# Nanobody substitutions against a bacterial HTH cro/C1-type protein

The nanobody covers a largely helical surface of its target, a bacterial HTH cro/C1-type domain-containing protein. Lysines and arginines make much of this surface positively charged, and beside them lies a hydrophobic patch of isoleucine, proline and leucine.

Target sequence: MAYTLNMTPTALKTWRKRNSYSQGRLAKILGVIPLTVSRWERGVRVIPSFLHLALRCLELEGGELKARVRKRKRR

Starting nanobody: QVQLQESGGGLVQAGGSLRLSCAASGNISSDDEMGWYRQAPGKEREFVAGIQDGYTDYADSVKGRFTISRDNAKNTVYLQMNSLKPEDTAVYYCAAYDDDTDAEYWGQGTQVTVSS

This is the structural model for those sequences.
Amino acid sequence: MAYTLNMTPTALKTWRKRNSYSQGRLAKILGVIPLTVSRWERGVRVIPSFLHLALRCLELEGGELKARVRKRKRR
Amino acid sequence: QVQLQESGGGLVQAGGSLRLSCAASGNISSDDEMGWYRQAPGKEREFVAGIQDGYTDYADSVKGRFTISRDNAKNTVYLQMNSLKPEDTAVYYCAAYDDDTDAEYWGQGTQVTVSS
């Protein structure tokens, strides 16, 4: 059984602010312009059904990056 | 509190040009999106053009004909509309979105009528 997750405008905005991204910074990472993120969050542009996967990837990379920094400091 | 006031609408012949202005009162950051929407009789309001942090985007129907710009010193956004067509006839609304407060602001609208 597989489900397609549909991220809502509110969920995207909440996630972005919780993770301390500006619309511009998140847009740069995702390869879009800030207006795209703003329009997704305002419900003016349809959010791609796969966006939640990209955001989850960012969460995992953030945790991975922090772990790598800690390992270097032990040395 | 932000208030938006549009100006520059009117009647113009097809192929002509108009320049809309939207003056914002209050504190709107250049990082916040401002844009133009339009609503023709019997239709839903649709996106026309937006500007945020120096980036611009346009609806497909107006690309190459309309140009949005912002003068941060005057806190004003412009919409230069060239090569106007009868289907561009609508009430044009200016909008601004304050990300920090999640507030949306809308102007009263200005009528643009393009005659054949």

All structures and binding outcomes here are computed with a model rather than measured. Residues are numbered sequentially along each chain, with no antibody numbering scheme. Substitutions are always in the binder, and each mutant is built on and compared with the running best, initially the starting nanobody.

## Asp99Tyr

The binder's Asp99, in CDR3, forms salt bridges with the target's Arg16 and Lys17 and a backbone hydrogen bond to Lys17, while lying near the like-charged Glu41. The predicted call on Asp99Tyr is reduced binding. The model cannot place this mutant reliably, but a bulky, neutral ring may fit poorly among these charged side chains.

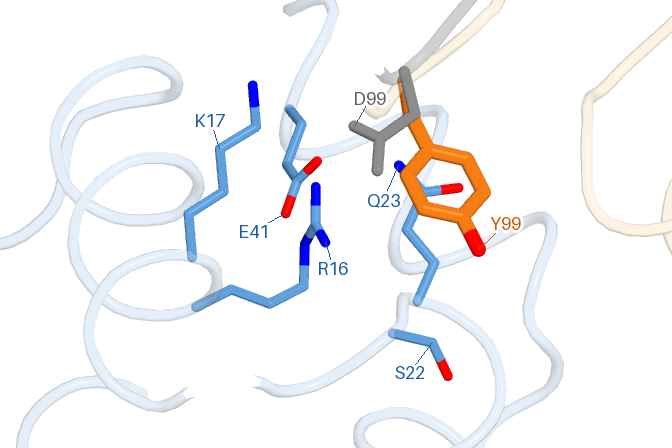
Asp99Tyr near the target's Arg16, Lys17 and Glu41, with the old side chain gray, the new one orange and target residues blue. Dashes in these pictures mark polar contacts in a single prediction; some don't hold up in repeat predictions, and the text doesn't count them.

## Tyr55Met and Asp99Pro

Tyr55 in CDR2 rests against the target's Ile33 and Pro34, and Asp99 pairs with its Arg16 and Lys17. The Tyr55Met, Asp99Pro mutant is predicted to bind less tightly than the running best. Its position on the target is uncertain. Either the loss of a flat ring or proline's constraint on the CDR3 backbone could be responsible.

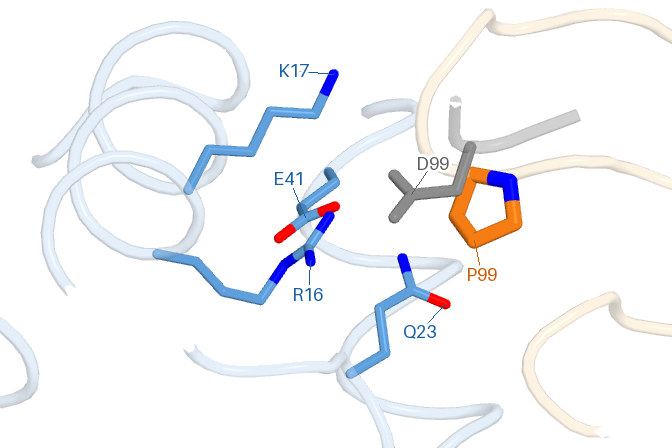
Asp99Pro with the target's Arg16, Lys17, Gln23 and Glu41.

## Gly50Leu and Asp102Glu

Gly50 in CDR2 only grazes the target's Leu35, while Asp102 in CDR3 forms salt bridges with its Lys13 and Lys17. If Gly50Leu and Asp102Glu are introduced, the expected verdict is impaired binding. No dependable pose emerges. Leucine may crowd the interface, or the longer glutamate may misplace an otherwise suitable charge.

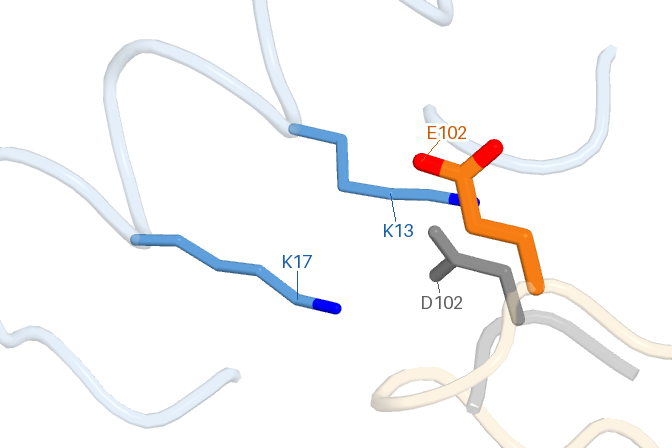
Asp102Glu laid onto the earlier design's pose, with the target's Lys13 and Lys17.

## Asp57Ser

Asp57 in CDR2 lies against the target's Ile33 and Leu35 and forms a salt bridge with its Arg39. Asp57Ser is predicted to reduce binding. The new contacts are unresolved, but serine is short and neutral, so losing the charge pair is a likely cause.

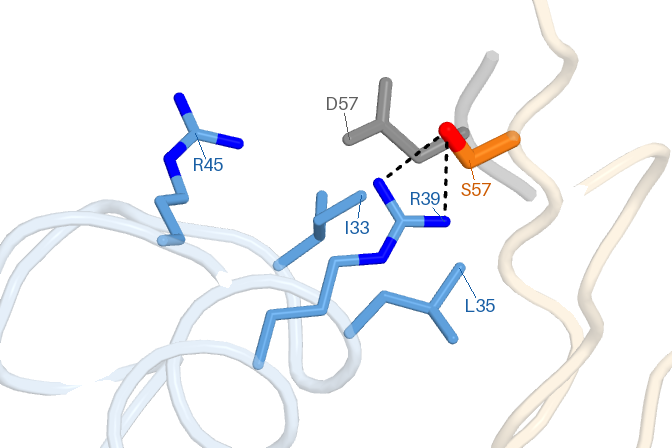
Asp57Ser with the target's Ile33, Leu35, Arg39 and Arg45.

## Tyr55Asn

The ring of Tyr55 covers the target's Ile33 and Pro34. The Tyr55Asn mutant is expected to bind far less tightly than the running best. The model finds no convincing arrangement for it. A small polar amide is probably a poor cover for this hydrophobic patch.

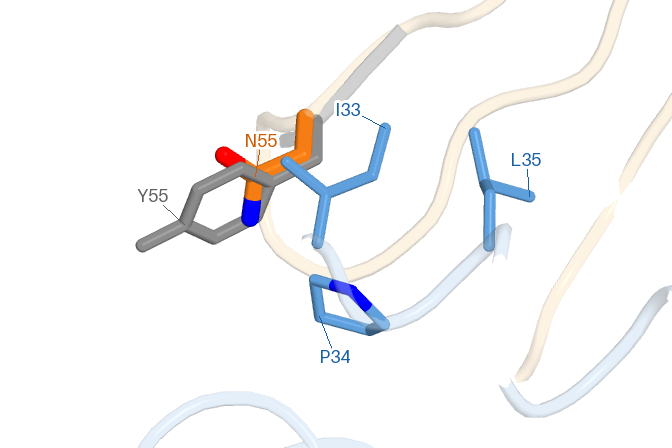
Tyr55Asn with the target's Ile33, Pro34 and Leu35.

## Gln52Val and Tyr97Gln

Gln52 in CDR2 lies against the target's Pro34 and Leu35 and hydrogen-bonds to its Gln23 and Leu35 backbone. Tyr97 in CDR3 leans on the target's Arg42 and hydrogen-bonds to its Lys13. With Gln52Val and Tyr97Gln, the predicted verdict is severe impairment. The docking is uncertain. Valine's side chain cannot hydrogen-bond and glutamine has no ring, so either could contribute.

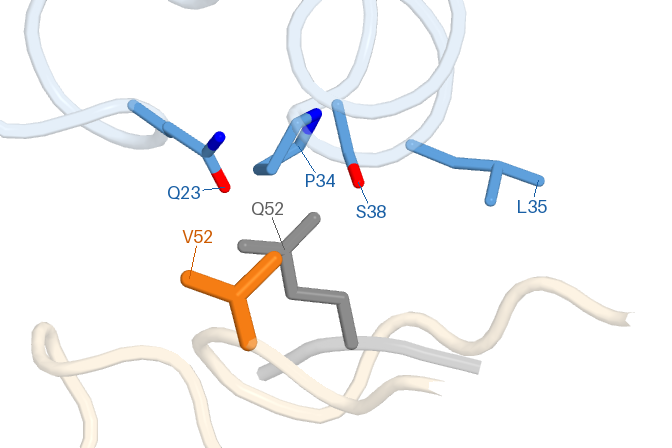
Gln52Val with the target's Gln23, Pro34, Leu35 and Ser38.

## Tyr97Ile and Glu104Tyr

Tyr97 touches the target's Lys13 and Arg42, whereas Glu104 in CDR3 has no lasting contact. For Tyr97Ile with Glu104Tyr, the model calls reduced binding. It offers no trustworthy pose. Branched isoleucine may meet the arginine less well than a ring does, though the accompanying loss of negative charge could also matter.

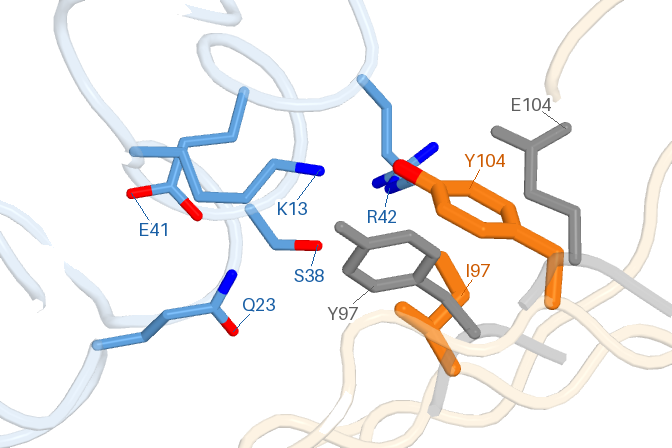
Tyr97Ile and Glu104Tyr with the target's Lys13, Glu41 and Arg42.

## Asp102Gln and Glu104Leu

Asp102 pairs with the target's Lys13 and Lys17, and Glu104 has no steady partner. The Asp102Gln, Glu104Leu mutant is predicted to bind more weakly than the running best. Its contacts cannot be assigned. Both substitutions remove negative charge, which plausibly lessens attraction to this basic surface.

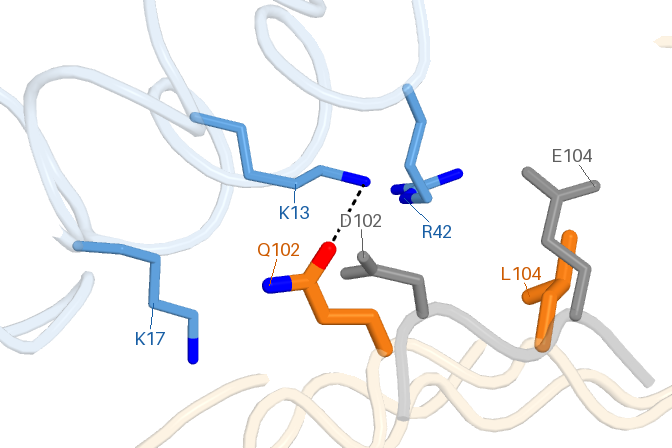
Asp102Gln and Glu104Leu with the target's Lys13, Lys17 and Arg42.

## Ile51Gly and Asp99Asn

Ile51 in CDR2 just brushes the target's Leu35, and Asp99 forms salt bridges with its Arg16 and Lys17. If Ile51Gly and Asp99Asn go in, binding is expected to suffer. The model does not settle on a pose. Glycine may loosen CDR2, or asparagine may give up the salt bridges without reaching other partners.

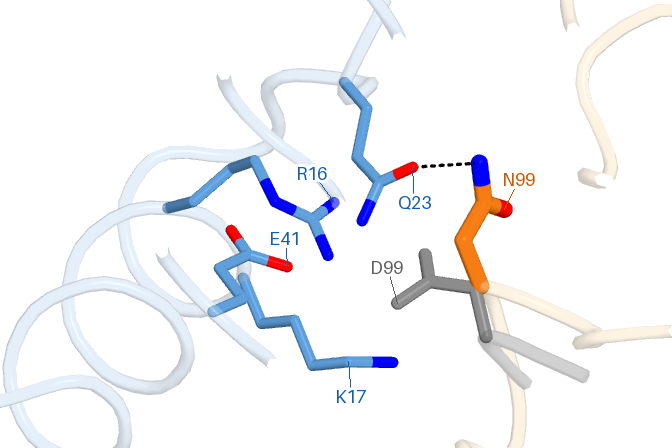
Asp99Asn with the target's Arg16, Lys17, Gln23 and Glu41.

## Tyr97Phe

Tyr97 sets its ring against the target's Arg42 and hydrogen-bonds to its Lys13. The predicted call on Tyr97Phe is greatly enhanced binding, and it becomes the running best.

Phenylalanine keeps the Arg42 contact and loses the hydrogen bond, while the binder's Asp99 now touches the target's Gln23. The ring seems to be the useful part. The hydroxyl may cost more to strip of water than its bond repays, or may keep CDR3 from settling.

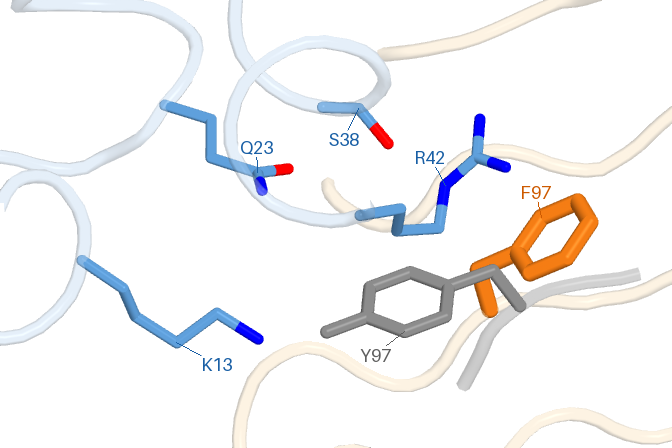
Tyr97Phe with the target's Lys13, Gln23, Ser38 and Arg42.

## Glu33Trp and Phe97Lys

Glu33 in CDR1 lies against the target's Leu35 and Ser38, hydrogen-bonds to that serine and forms a salt bridge with Arg42, which the binder's Phe97 also touches. The Glu33Trp, Phe97Lys mutant is predicted to bind far less tightly than the running best. No reliable complex results. Removing an acid and adding a positive charge beside the arginine could both be costly.

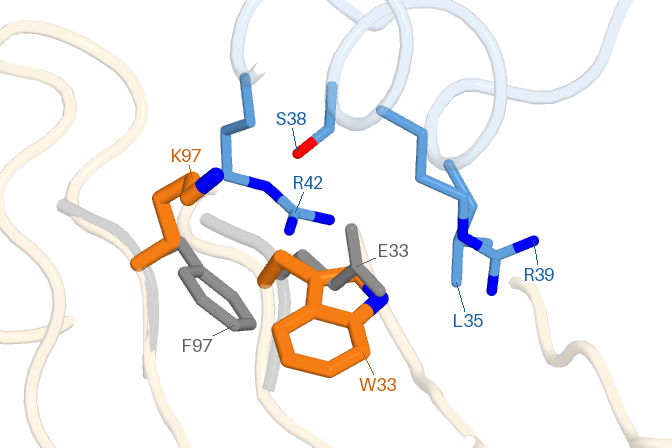
Glu33Trp and Phe97Lys laid onto the earlier design's pose, with the target's Leu35, Ser38, Arg39 and Arg42.

## Asp53Gln and Asp57Asn

Asp53 in CDR2 skims the target's Gly24 and Pro34, while Asp57 touches its Ile33 and pairs with its Arg39. With Asp53Gln and Asp57Asn, the expected verdict is impairment. Gln53 remains marginal, and Asn57 keeps only a hydrogen bond to the arginine. Together with Asp57Ser, this suggests that position 57 needs its charge.

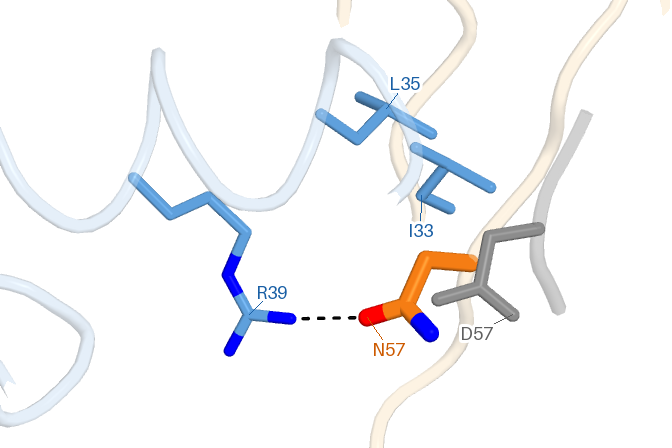
Asp57Asn with the target's Ile33, Leu35 and Arg39.

## Asp53Leu and Tyr55Phe

Asp53 hardly reaches the target's Gly24 and Pro34, and Tyr55 covers its Ile33 and Pro34. The model calls enhanced binding for Asp53Leu with Tyr55Phe, and both join Tyr97Phe in the running best.

Leu53 now rests on the proline, Phe55 keeps the ring's contacts, and the binder's Asp99 gains a salt bridge with the target's Lys13. A less polar cover probably suits the hydrophobic patch, although neither substitution is tested alone.

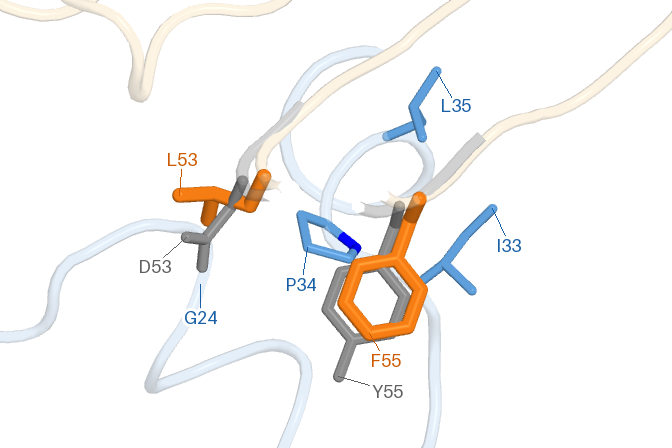
Tyr55Phe and Asp53Leu with the target's Gly24, Ile33, Pro34 and Leu35.

## Asp32Asn

Asp32 in CDR1 makes no persistent contact with the target. The Asp32Asn mutant is predicted to bind about as tightly as the running best and is not carried forward. Asparagine finds no partner either, so this charge appears to matter little.

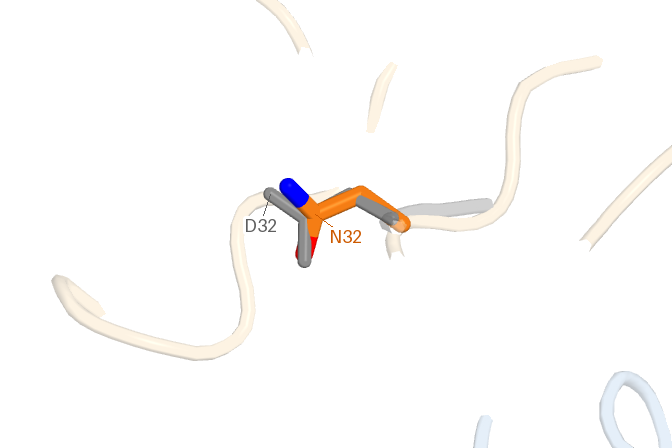
Asp32Asn, with no target residue close enough to be drawn.

## Gly50Ile

Gly50 is in only faint contact with the target's Leu35. If Gly50Ile is introduced, the predicted verdict is impaired binding.

Ile50 presses against the target's Leu35 and Arg39, and the binder's Phe55 also reaches Leu35. However, the binder's Glu33 and framework Phe47 lose their hold on Arg39, and its Asp99 loses the salt bridge to the target's Lys13. The added bulk seems to displace better interactions, which would also fit the Gly50Leu mutant.

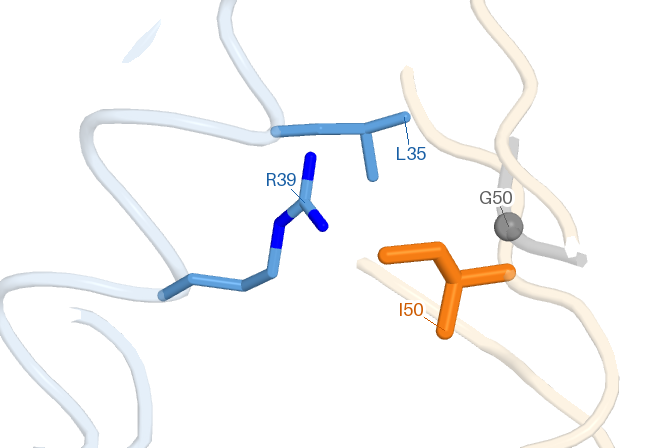
Gly50Ile with the target's Leu35 and Arg39.

## Phe55Leu and Asp99Glu

Phe55 covers the target's Ile33 and Pro34. Asp99 pairs with the target's Lys13, Arg16 and Lys17, touches its Gln23 and lies near its Glu41. The predicted call on Phe55Leu with Asp99Glu is sharply reduced binding.

Leu55 touches the same residues as the ring did. Glu99 keeps the Arg16 salt bridge and gains backbone-mediated hydrogen bonds with Arg16 and Gln23, but loses its lysine salt bridges. Elsewhere the binder's Tyr37 and Asp100 gain hydrogen bonds, while its Glu33 parts from the target's Arg39. Lost charge pairs or the missing ring may be responsible, but the contacts do not explain so large a drop.

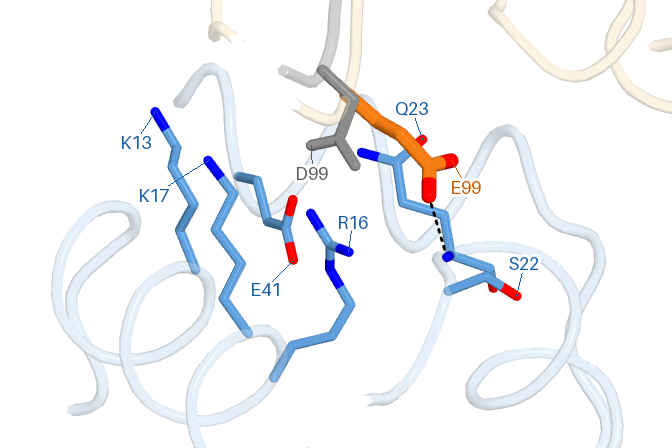
Asp99Glu with the target's Lys13, Arg16, Lys17, Gln23 and Glu41.

## Glu33Trp and Asp102Tyr

Glu33 touches the target's Leu35 and Ser38 and pairs with its Arg39 and Arg42, while Asp102 pairs with its Lys13. The Glu33Trp, Asp102Tyr mutant is expected to bind far more weakly than the running best. Its placement is unresolved. Both substitutions exchange a salt-bridging acid for a large neutral ring, and their shares of the effect cannot be separated.

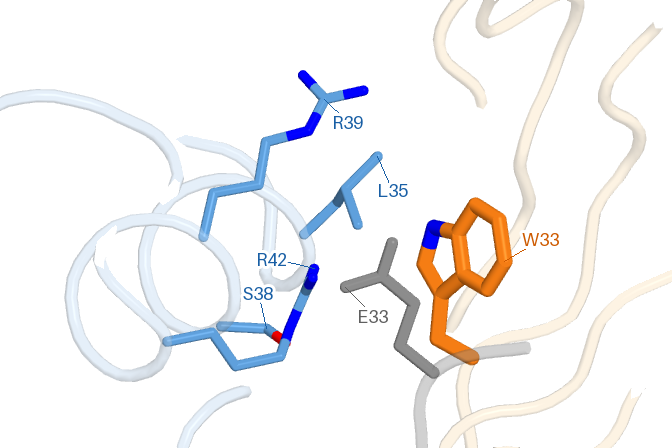
Glu33Trp with the target's Leu35, Ser38, Arg39 and Arg42.

## Ser29Thr and Asp99Gln

Ser29 in CDR1 has no steady contact, and Asp99 pairs with the target's Lys13, Arg16 and Lys17 close to its Glu41. With Ser29Thr and Asp99Gln, the predicted verdict is improvement, and both enter the running best.

Thr29 also stays clear of the target. Gln99 gives up the salt bridges but hydrogen-bonds to the target's Arg16 and Gln23 backbone, and the binder's Asp100 gains a backbone hydrogen bond to the target's Lys17. Glutamine may combine the reach that asparagine lacks with freedom from an acid's repulsion by Glu41. It is the likelier contributor, though it is not tested alone.

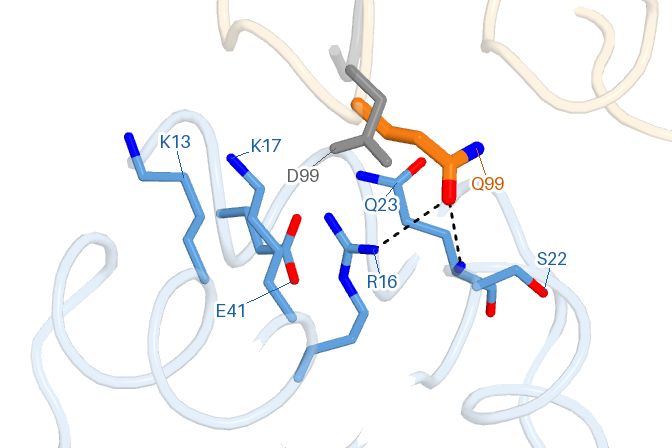
Asp99Gln with the target's Arg16, Lys17, Gln23 and Glu41.

## Asp31Phe and Phe97Tyr

Asp31 in CDR1 grazes the target's Gln23, and Phe97 leans on its Arg42. For Asp31Phe with Phe97Tyr, the model calls greatly reduced binding.

Phe31 finds no steady partner, and Tyr97 restores the hydrogen bond to the target's Lys13. The binder's Asp57 gains a salt bridge with the target's Arg45 but no longer lies against Arg39. The binder's Glu33 loses its Arg39 salt bridge and its packing against Ser38. The earlier Tyr97Phe result points to the hydroxyl as a likely cause, although Phe31 may contribute.

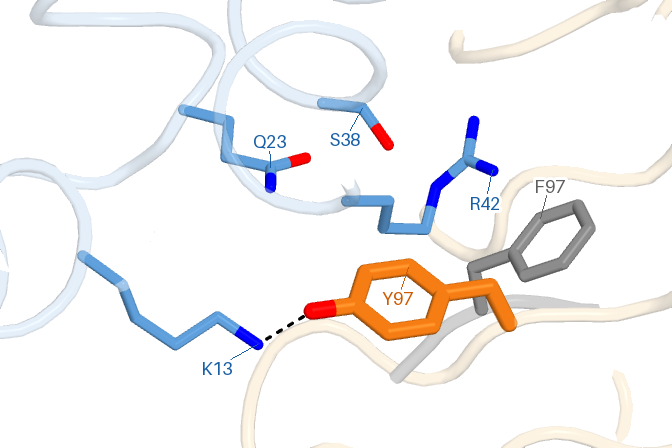
Phe97Tyr with the target's Lys13, Gln23, Ser38 and Arg42.

## What the predictions favor

The best design overall carries Ser29Thr, Asp53Leu, Tyr55Phe, Tyr97Phe and Asp99Gln. Its interface is modelled with confidence, and it is predicted to bind far better than the starting nanobody.

Final nanobody: QVQLQESGGGLVQAGGSLRLSCAASGNITSDDEMGWYRQAPGKEREFVAGIQLGFTDYADSVKGRFTISRDNAKNTVYLQMNSLKPEDTAVYYCAAFDQDTDAEYWGQGTQVTVSS

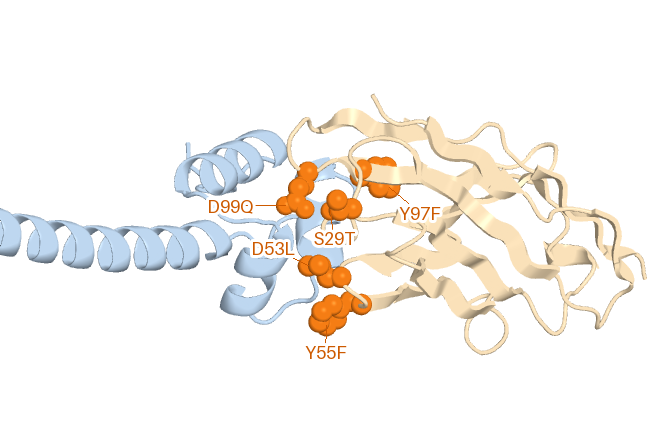
The whole final complex, with the target pale blue, the binder pale orange and side chains that differ from the start as orange spheres.

The predictions favor acids facing the target's basic residues: the binder's Glu33 at Arg39 and Arg42, Asp57 at Arg39, and Asp102 at Lys13 and Lys17. Only Asp57 is tested alone, so its case is the firmest. Position 99, near the target's Glu41, seems to prefer a long, neutral amide.

They also favor phenylalanine at binder position 97 against the target's Arg42, and Leu53 with an aromatic ring at 55 over the target's Ile33 and Pro34. The binder's Gln52 supplies hydrogen bonds beside that patch, and its Phe47 backs the target's Arg39.

The changes to avoid in the binder are bulk at 50, a small polar residue at 55, a neutral residue at 57, a hydroxyl on the ring at 97 and, less certainly, large rings in place of the acids at 33 and 102.